# Binder recognition of a Hymenobacter secretin/TonB short N-terminal domain

The target is a secretin/TonB short N-terminal domain-containing protein from Hymenobacter, and the sequence shown may be only one domain of it.

Target sequence: MGRCDQQVVYNLPAQRFDQTAQAIARATGCFIRYPDKSLVNVPVQPVRGRLTRRQALRVALRGSALRIVRETPNLMEVARVPAH

Starting binder sequence: SSAFDKLMSLFSKLYFGGNKAFKKAVRKSFFEAIEEGKSKKDLAKILRKIFKKFRLKELKKLFDKLSDKELDEFVDAIYDHVYNEYIKKKKKQ

Folding the sequences together gives this model.
Amino acid sequence: MGRCDQQVVYNLPAQRFDQTAQAIARATGCFIRYPDKSLVNVPVQPVRGRLTRRQALRVALRGSALRIVRETPNLMEVARVPAH
Amino acid sequence: SSAFDKLMSLFSKLYFGGNKAFKKAVRKSFFEAIEEGKSKKDLAKILRKIFKKFRLKELKKLFDKLSDKELDEFVDAIYDHVYNEYIKKKKKQ
Repeated sequence: MGRCDQQVVYNLPAQRFDQTAQAIARATGCFIRYPDKSLVNVPVQPVRGRLTRRQALRVALRGSALRIVRETPNLMEVARVPAH
Repeated sequence: SSAFDKLMSLFSKLYFGGNKAFKKAVRKSFFEAIEEGKSKKDLAKILRKIFKKFRLKELKKLFDKLSDKELDEFVDAIYDHVYNEYIKKKKKQ
């Protein structure tokens, strides 16, 4: 288990996905990848509380079409999932 | 792969909390590459040169073990993060 799995206290506003992803990456020292660059401007939910990177991203992506599609000890990947 | 995970771990430690000169070199090189529209293969070569410059033999060894797909994924992860920093810098100017 690397430093990426430690809990961090967040107080992030509702904002663009790329801003929240960057904030989580800076806080945990672990990169977040999104091959589809149209995700940059997708609005995401606020993130508040003591959370792991996974929990923080799940909170931020709630209500959006964006999902964590891959997680390694030192990287997470986010993508847009298709509708039914 | 094991090589990709180890490389990402070591790179992340250097970039986010270890070596300010390394972080600066990566940022500077990627900012220039973004300005010039360089390819992922060009960015990979730039990273390899940085690993050599900083005498990071283990990072270079792991980097050279990556498949083409893993190499793209590694470069992309760094690019996504640095691109956001690049945009912030442009707005201040």

The structures are computed models, and every effect on binding described here is likewise a calculated score for the interface, not a laboratory measurement.

## Helix 5 beside Arg33 and Tyr34

The first mutant combines two replacements in binder helix 5: glutamate 73 to aspartate and aspartate 80 to asparagine. In the parent sequence, Glu73 packs against target Arg33 and pairs with Arg70 of the binder itself. Asp80 packs on target Tyr34, hydrogen-bonds to its backbone and forms a salt bridge with target Lys37. Together the replacements are predicted to be neutral, and the parent sequence is retained. Asp73 gains a salt bridge to Arg33 and a hydrogen bond from its own backbone to that residue, while Asn80 keeps its contacts with Tyr34 but loses the salt bridge to Lys37. The charge pair gained may roughly offset the one lost.

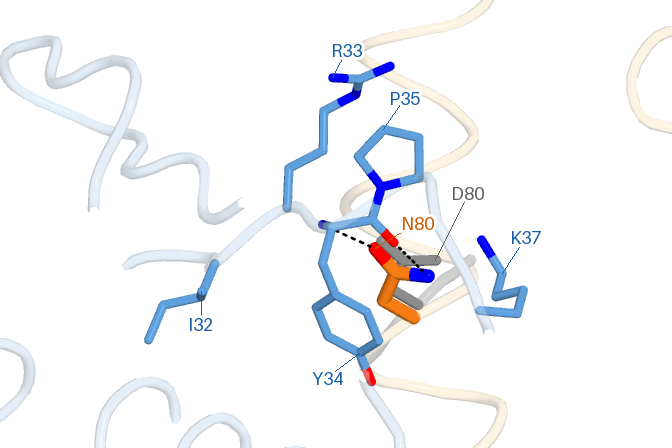
Close-up of aspartate 80 to asparagine, with the old side chain in gray, the new one in orange and target residues Ile32, Arg33, Tyr34, Pro35 and Lys37 in blue. Only one of the repeated predictions is pictured each time, with dashes for its possible hydrogen bonds; the text goes by what most predictions agree on, which may be fewer bonds.

## Helix 1 over Gly29, Cys30 and Phe31

The next mutant carries phenylalanine 11 to threonine and serine 12 to tyrosine, both in helix 1. Phe11 packs on target Phe31; Ser12 only grazes Gly29, Cys30 and Phe31. This mutant is less likely to bind, by the model, and the parent sequence stands. Neither new side chain can be placed with confidence, so the contacts cannot separate the two effects. Loss of the aromatic ring at position 11 is one possible contributor.

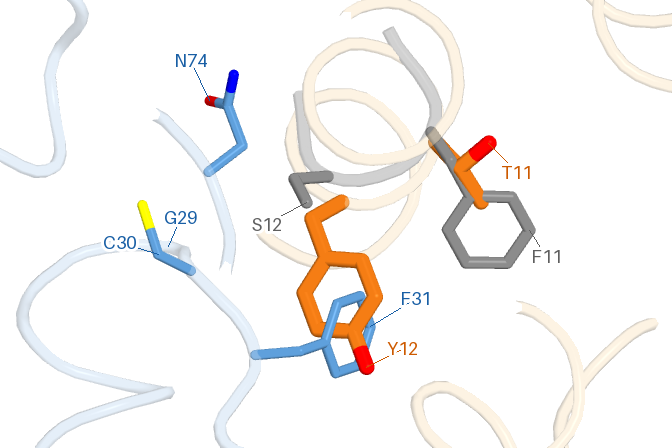
Close-up of serine 12 to tyrosine and phenylalanine 11 to threonine, laid onto the earlier design's pose, with target residues Gly29, Cys30, Phe31 and Asn74.

Another mutant joins phenylalanine 16 to isoleucine in helix 1 with glutamate 73 to arginine in helix 5. Phe16 packs across target Ala25, Arg26, Gly29, Cys30 and Phe31, while Glu73 lies against Arg33. The pair is predicted to be deleterious, and the parent sequence is kept. The model gives no reliable position for either new residue. Arginine at 73 would put positive charge near Arg33, which may contribute, but the effect of isoleucine cannot be isolated.

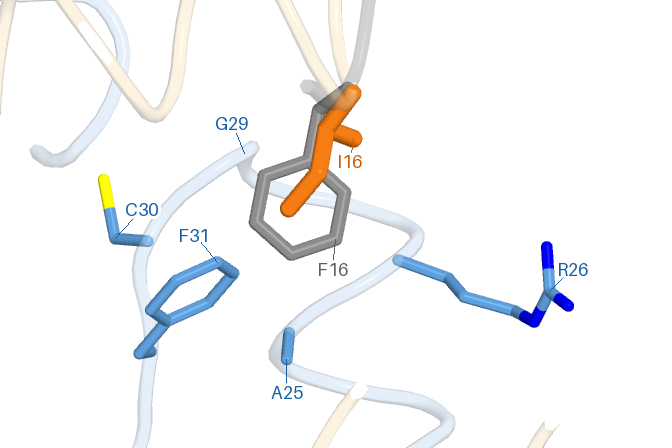
Close-up of phenylalanine 16 to isoleucine, with target residues Ala25, Arg26, Gly29, Cys30 and Phe31.

Serine 12 to arginine is tested alone. The serine it replaces makes only slight contact with Gly29, Cys30 and Phe31. The modelled interaction gets much stronger, and Arg12 enters the parent sequence. The new side chain packs on target Cys4, Gly29, Cys30 and Phe31, and hydrogen-bonds to Asn74 and to the backbone of Gly29. Binder Ser9 also gains packing and a hydrogen bond at Asn74, and Phe16 reaches Met1. A long, polar side chain probably suits this site because it can combine packing with hydrogen bonding.

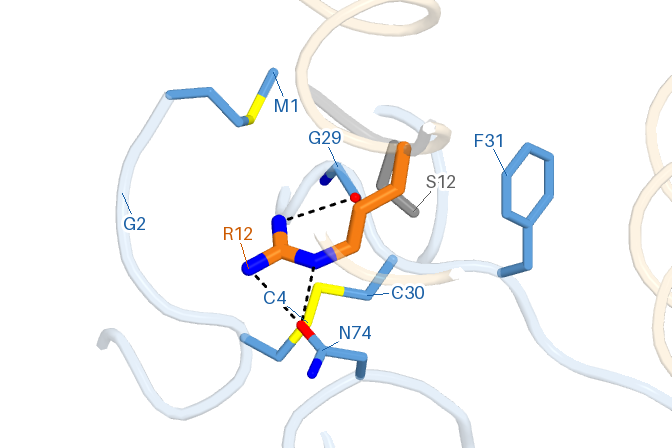
Close-up of serine 12 to arginine, with target residues Met1, Gly2, Cys4, Gly29, Cys30, Phe31 and Asn74.

## The Gln22 face, Asp18 and the Asn74 edge

Two helix 5 replacements come next: histidine 81 to tyrosine and isoleucine 87 to arginine. His81 packs on target Gln22 and Phe31, whereas Ile87 has no steady target contact. The double mutant is expected to be a stronger binder, and both replacements are carried forward. Tyr81 extends the packing to Ala25 and Arg26. Arg87 forms a salt bridge with Asp18 despite lying near the like-charged Arg16, while Ser9 loses its contacts with Asn74. The larger aromatic surface and the new charge pair are both plausible sources of the gain, which this mutant cannot divide between them.

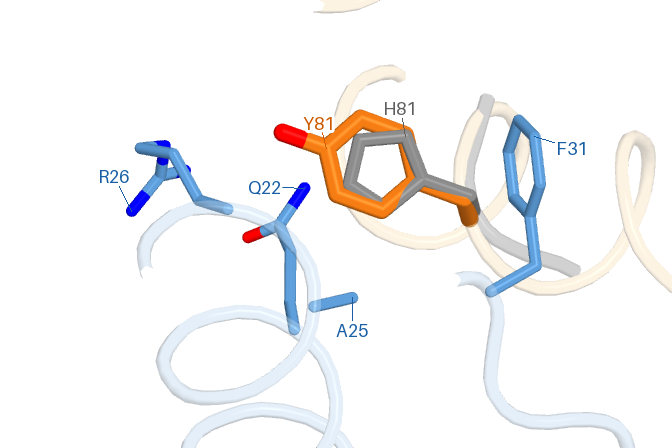
Close-up of histidine 81 to tyrosine, with target residues Gln22, Ala25, Arg26 and Phe31.

At the helix 1 edge, serine 9 to glutamate replaces a side chain that now just brushes target Asn74. Predicted affinity is essentially unchanged, and the parent sequence keeps Ser9. Glu9 packs on Asn74 more fully, but Asn74 is uncharged and offers no salt bridge, which may be why the added contact brings little.

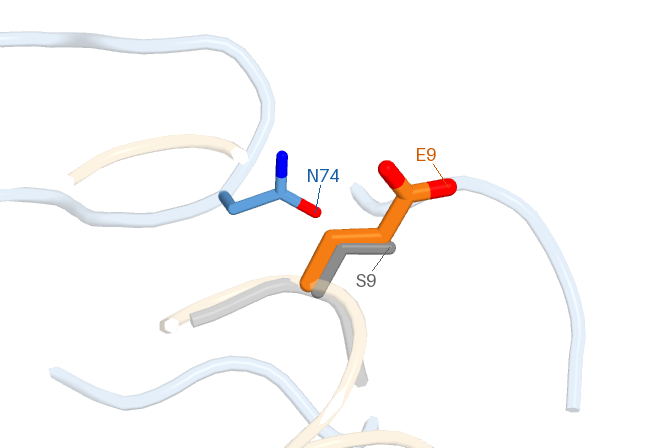
Close-up of serine 9 to glutamate, with target residue Asn74.

Arginine 87 to tyrosine tests the new helix 5 residue by itself. Arg87 pairs with target Asp18 and lies close to Arg16. The mutant is much less likely to bind, by the model, so Arg87 stays. Tyr87 has no dependable modelled position. A neutral side chain cannot keep the charge pair with Asp18, which probably accounts for part of the loss.

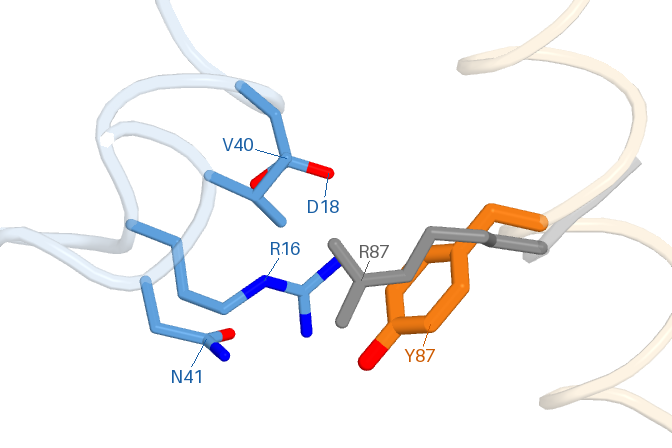
Close-up of arginine 87 to tyrosine, with target residues Arg16, Asp18, Val40 and Asn41.

Tyrosine 81 to glutamine addresses the neighboring contact, where Tyr81 packs on Gln22, Ala25, Arg26 and Phe31. The replacement is predicted to be strongly deleterious, and the parent sequence retains tyrosine. Gln81 hydrogen-bonds to Gln22 and still packs on Phe31, but no longer covers Ala25 or Arg26. Elsewhere, Phe16 gains packing on Cys30 and Asn84 a hydrogen bond to the backbone of Asp18, while Asp76 loses its salt bridge with Lys37. The missing aromatic surface seems to matter more than the added hydrogen bond.

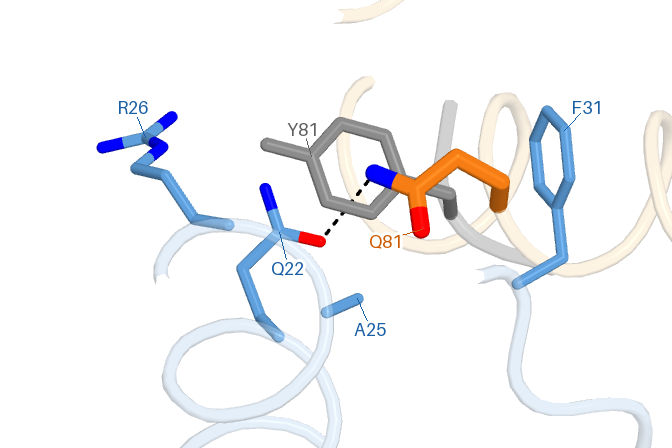
Close-up of tyrosine 81 to glutamine, with target residues Gln22, Ala25, Arg26 and Phe31.

## Met1, Cys4 and the Phe31 loop

A further double mutant has lysine 13 to tryptophan in helix 1 and isoleucine 78 to leucine in helix 5. Lys13 packs on target Met1, and Ile78 on Phe31. The modelled interaction gets much weaker, leaving the parent sequence as before. Trp13 makes no steady target contact, and Leu78 remains on Phe31. Ala77 gains packing there as Arg12 loses it. These modest shifts do not clearly explain so large a drop, nor show which replacement is responsible.

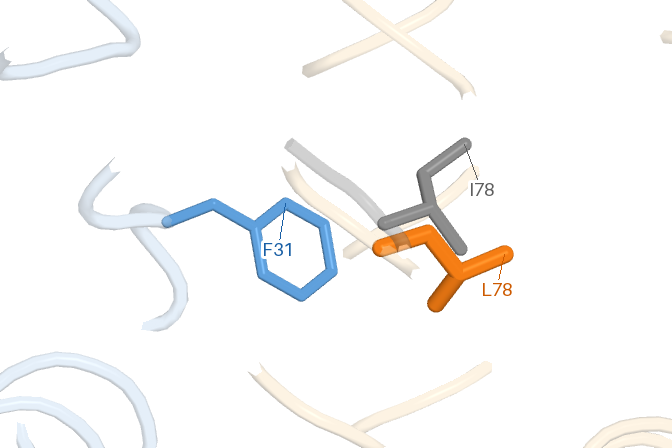
Close-up of isoleucine 78 to leucine, with target residue Phe31.

Arginine 12 to tryptophan replaces a side chain that packs on Cys4, Gly29, Cys30 and Phe31 and hydrogen-bonds to Asn74 and to the backbones of Gly2 and Gly29. The mutant is expected to be a far weaker binder, and Arg12 remains. Trp12 cannot be placed confidently. Its large ring lacks arginine's charge and much of its hydrogen-bonding capacity, a likely disadvantage here.

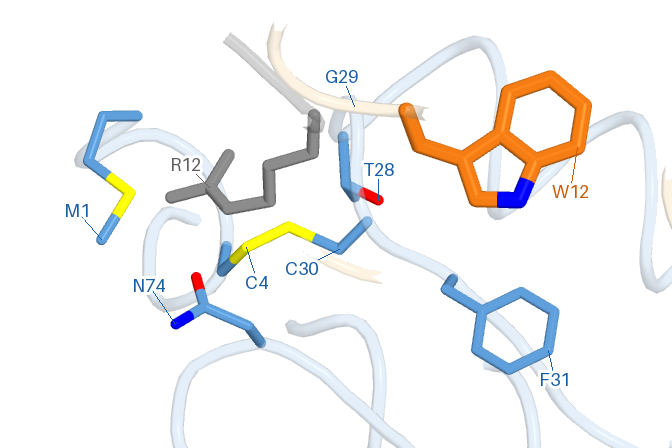
Close-up of arginine 12 to tryptophan, with target residues Met1, Cys4, Thr28, Gly29, Cys30, Phe31 and Asn74.

The same arginine, with the same set of contacts, is next replaced in arginine 12 to threonine. Predicted affinity is much lower, and the parent sequence does not change. Thr12 packs only on Gly29 and Cys30. Nearby, Phe4 loses Leu75, Met8 loses its packing on Asn74, and the backbone of Asp5 loses a hydrogen bond to Asn74. Threonine is probably too short to replace arginine's reach.

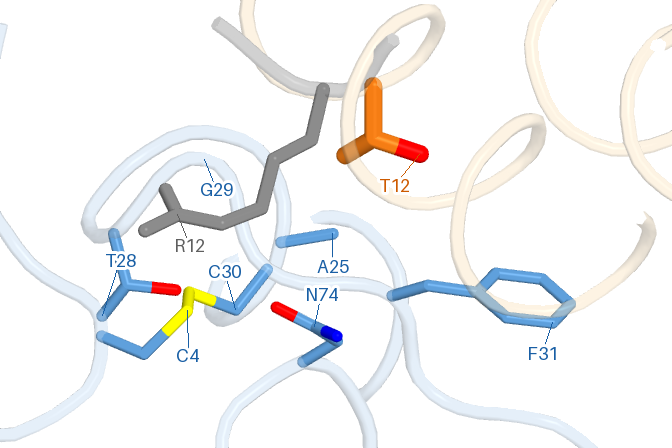
Close-up of arginine 12 to threonine, with target residues Cys4, Ala25, Thr28, Gly29, Cys30, Phe31 and Asn74.

Arginine 12 to asparagine puts a short polar group in the same place. This too is predicted to be strongly deleterious, and arginine is kept. Asn12 retains packing on Gly29 and Phe31 and the hydrogen bond to the backbone of Gly29, but loses its other partners, and Lys13 no longer packs on Met1. Polarity without length appears insufficient.

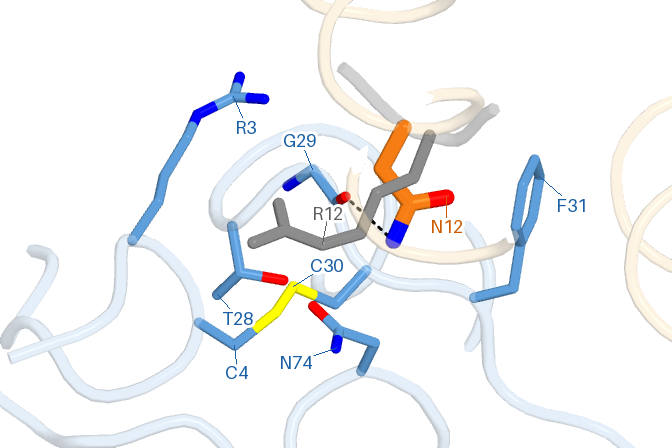
Close-up of arginine 12 to asparagine, with target residues Arg3, Cys4, Thr28, Gly29, Cys30, Phe31 and Asn74.

## The C-terminal part of helix 5

Lysine 88 to asparagine and lysine 91 to glutamate are introduced together near the end of helix 5. Lys88 hydrogen-bonds to target Gln22 but lies near the like-charged Arg26; Lys91 has no steady target contact. The double mutant is more likely to bind, by the model, and both replacements join the parent sequence. Asn88 hydrogen-bonds to target Arg16, and Glu91 forms a salt bridge with it. Less positive charge beside a basic patch is a reasonable explanation, though the two contributions remain unseparated.

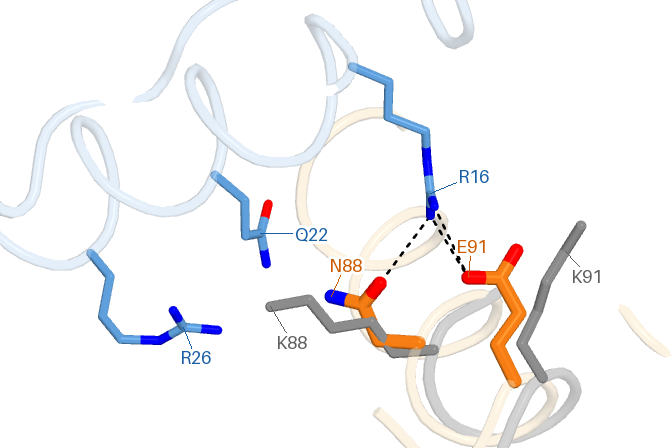
Close-up of lysine 88 to asparagine and lysine 91 to glutamate, with target residues Arg16, Gln22 and Arg26.

Asparagine 84 to alanine removes a side chain that packs on Asp18 and Gln22 and hydrogen-bonds to Asp18, including its backbone. The replacement is predicted to be beneficial, and Ala84 is carried forward. It keeps the packing on both residues without the hydrogen bonds. Arg12 gains packing on Asn74, Phe16 on Arg26 and Tyr79 on Lys37. Binder Glu73 is no longer close to the like-charged target Glu77, while the backbone of Tyr81 loses a hydrogen bond to Gln22. A small, nonpolar residue may suit this close contact by leaving no polar group to satisfy.

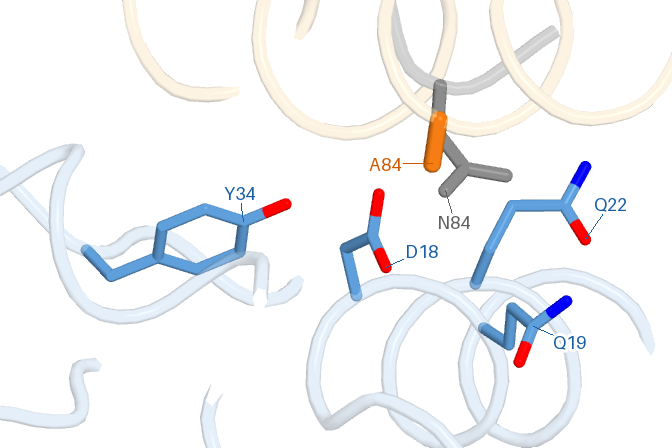
Close-up of asparagine 84 to alanine, with target residues Asp18, Gln19, Gln22 and Tyr34.

## Both helices around Phe31 and the charged rim

Arginine 12 to leucine is paired with asparagine 88 to aspartate. Arg12 now packs on Cys4, Cys30, Phe31 and Asn74, with hydrogen bonds to Asn74 and the backbone of Gly29; Asn88 hydrogen-bonds to Arg16 and Gln19. The pair is expected to bind far more weakly, so the parent sequence is unaltered. Leu12 still packs on Cys30, Phe31 and Asn74, and Asp88 forms a salt bridge with Arg16. Packing is lost between Phe16 and Ala25, Ala77 and Arg33, and Tyr79 and Lys37. Leucine's inability to hydrogen-bond through its side chain is a likely factor, but the share due to Asp88 is unknown.

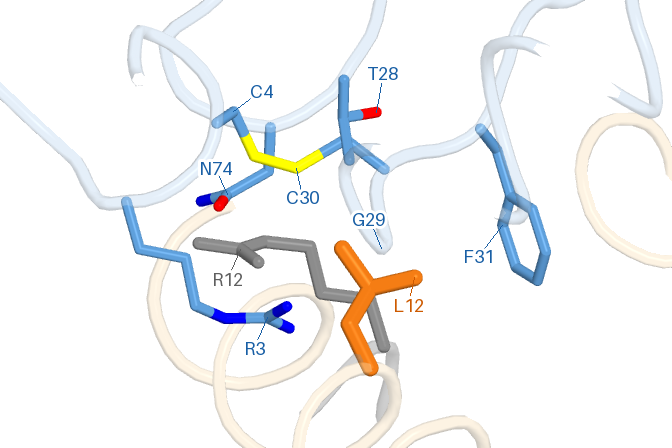
Close-up of arginine 12 to leucine, with target residues Arg3, Cys4, Thr28, Gly29, Cys30, Phe31 and Asn74.

Phenylalanine 11 to glutamate and arginine 12 to tyrosine alter adjacent helix 1 positions. Phe11 packs on Phe31, beside the broader contacts of Arg12. By the model, this mutant is much less likely to bind, and neither replacement is kept. Glu11 has no steady target contact, and Tyr12 packs only on Gly29 and Phe31. Tyr15 loses Phe31, and Phe16 loses Ala25 and Gly29. Placing a charge where an aromatic ring met Phe31 is probably unfavorable, although the two effects cannot be separated.

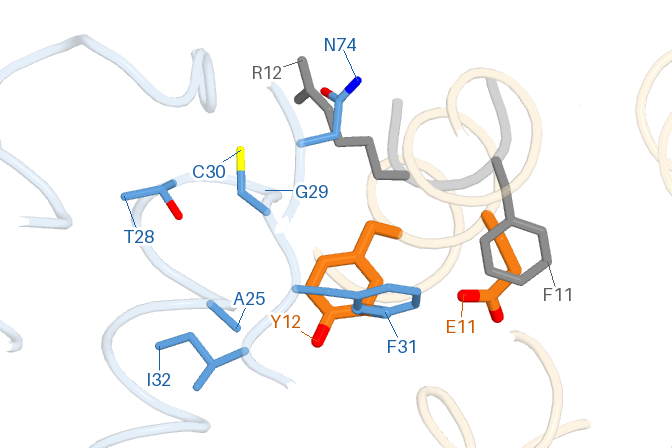
Close-up of arginine 12 to tyrosine and phenylalanine 11 to glutamate, with target residues Ala25, Thr28, Gly29, Cys30, Phe31, Ile32 and Asn74.

In helix 5, aspartate 76 to arginine accompanies alanine 77 to tryptophan. Asp76 packs on Arg33 and forms salt bridges with Arg33 and Lys37; Ala77 packs on Phe31 and Arg33. The modelled interaction becomes much weaker, and the parent sequence is retained. Trp77 spreads over Phe31, Ile32, Arg33, Leu75, Met76 and Glu77, but Arg76 faces the like charge of Arg33. Asp80 gains packing on Arg33, and the backbones of Asp5 and Tyr81 gain hydrogen bonds to Asn74 and Gln22. Against this, Tyr15 loses Phe31, Phe16 loses Ala25 and Glu73 loses Arg33. Charge reversal at position 76 is a plausible cause, with tryptophan's share unresolved.

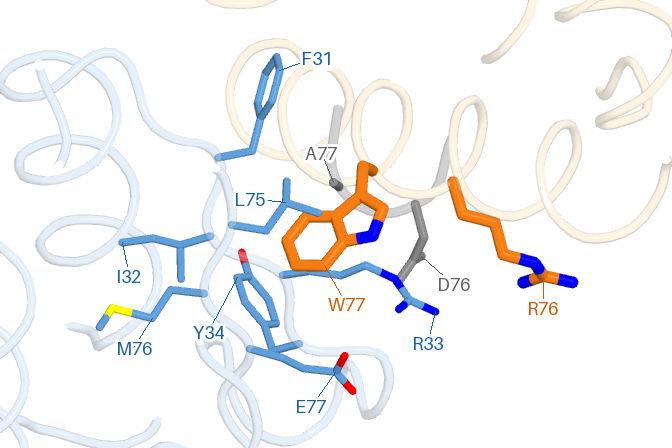
Close-up of alanine 77 to tryptophan and aspartate 76 to arginine, with target residues Phe31, Ile32, Arg33, Tyr34, Leu75, Met76 and Glu77.

Arginine 12 to glutamate and tyrosine 81 to arginine change both helices at once. Arg12 has the contacts already described, while Tyr81 packs on Gln22, Ala25, Arg26 and Phe31 and hydrogen-bonds to Gln22. Predicted affinity falls sharply, and the parent sequence remains in place. Neither new side chain has a trustworthy modelled position. Arginine at 81 would bring positive charge towards Arg26 and remove the aromatic ring, a possible part of the loss.

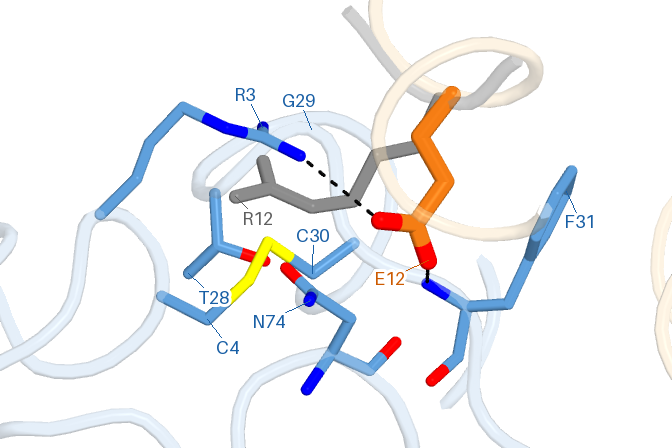
Close-up of arginine 12 to glutamate, with target residues Arg3, Cys4, Thr28, Gly29, Cys30, Phe31 and Asn74.

## The complete interface

The best design overall is the parent sequence that includes Arg12, Tyr81, Ala84, Arg87, Asn88 and Glu91. It is predicted to bind much more strongly than the starting design.

Final binder sequence: SSAFDKLMSLFRKLYFGGNKAFKKAVRKSFFEAIEEGKSKKDLAKILRKIFKKFRLKELKKLFDKLSDKELDEFVDAIYDYVYAEYRNKKEKQ

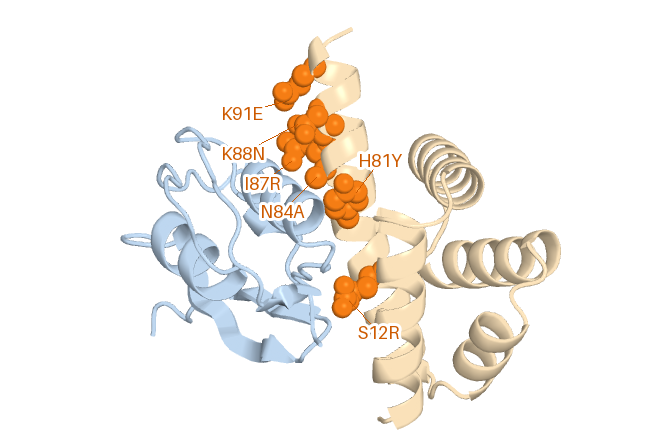
The whole final complex, with the target in pale blue, the binder in pale orange and the side chains that differ from the start as orange spheres.

## What this target asks of a binder

The predictions favor two helices that enclose target Phe31, with polar and charged contacts around it. Position 12 gives the most consistent lesson: arginine is preferred over serine, tryptophan, threonine and asparagine in single replacements, and mutants carrying leucine, tyrosine or glutamate there also fare worse, though alongside other changes. The site seems to want length, packing and hydrogen bonding in one side chain.

Position 81 favors tyrosine, whose aromatic surface covers Gln22, Ala25, Arg26 and Phe31; glutamine alone is a poor substitute. Phenylalanine at 11 and 16 also looks worth keeping, but that advice rests on combined replacements. Position 84 favors small, nonpolar alanine over asparagine, even at the cost of hydrogen bonds.

Charge should follow the target's own pattern. Arginine at 87 suits Asp18, and tyrosine there is strongly disfavored. Near Arg16, asparagine at 88 and glutamate at 91 are favored as a pair over two lysines. An acidic residue at 76 fits Arg33 and Lys37, and the predictions advise against arginine there, with the caution that it was tried only beside tryptophan 77. Positions 9, 73 and 80 tolerate the conservative or modest changes tested, although arginine at 73 remains doubtful. More contact is not sufficient by itself: a new side chain must also preserve the packing around Phe31 and the charge pairs at its rim.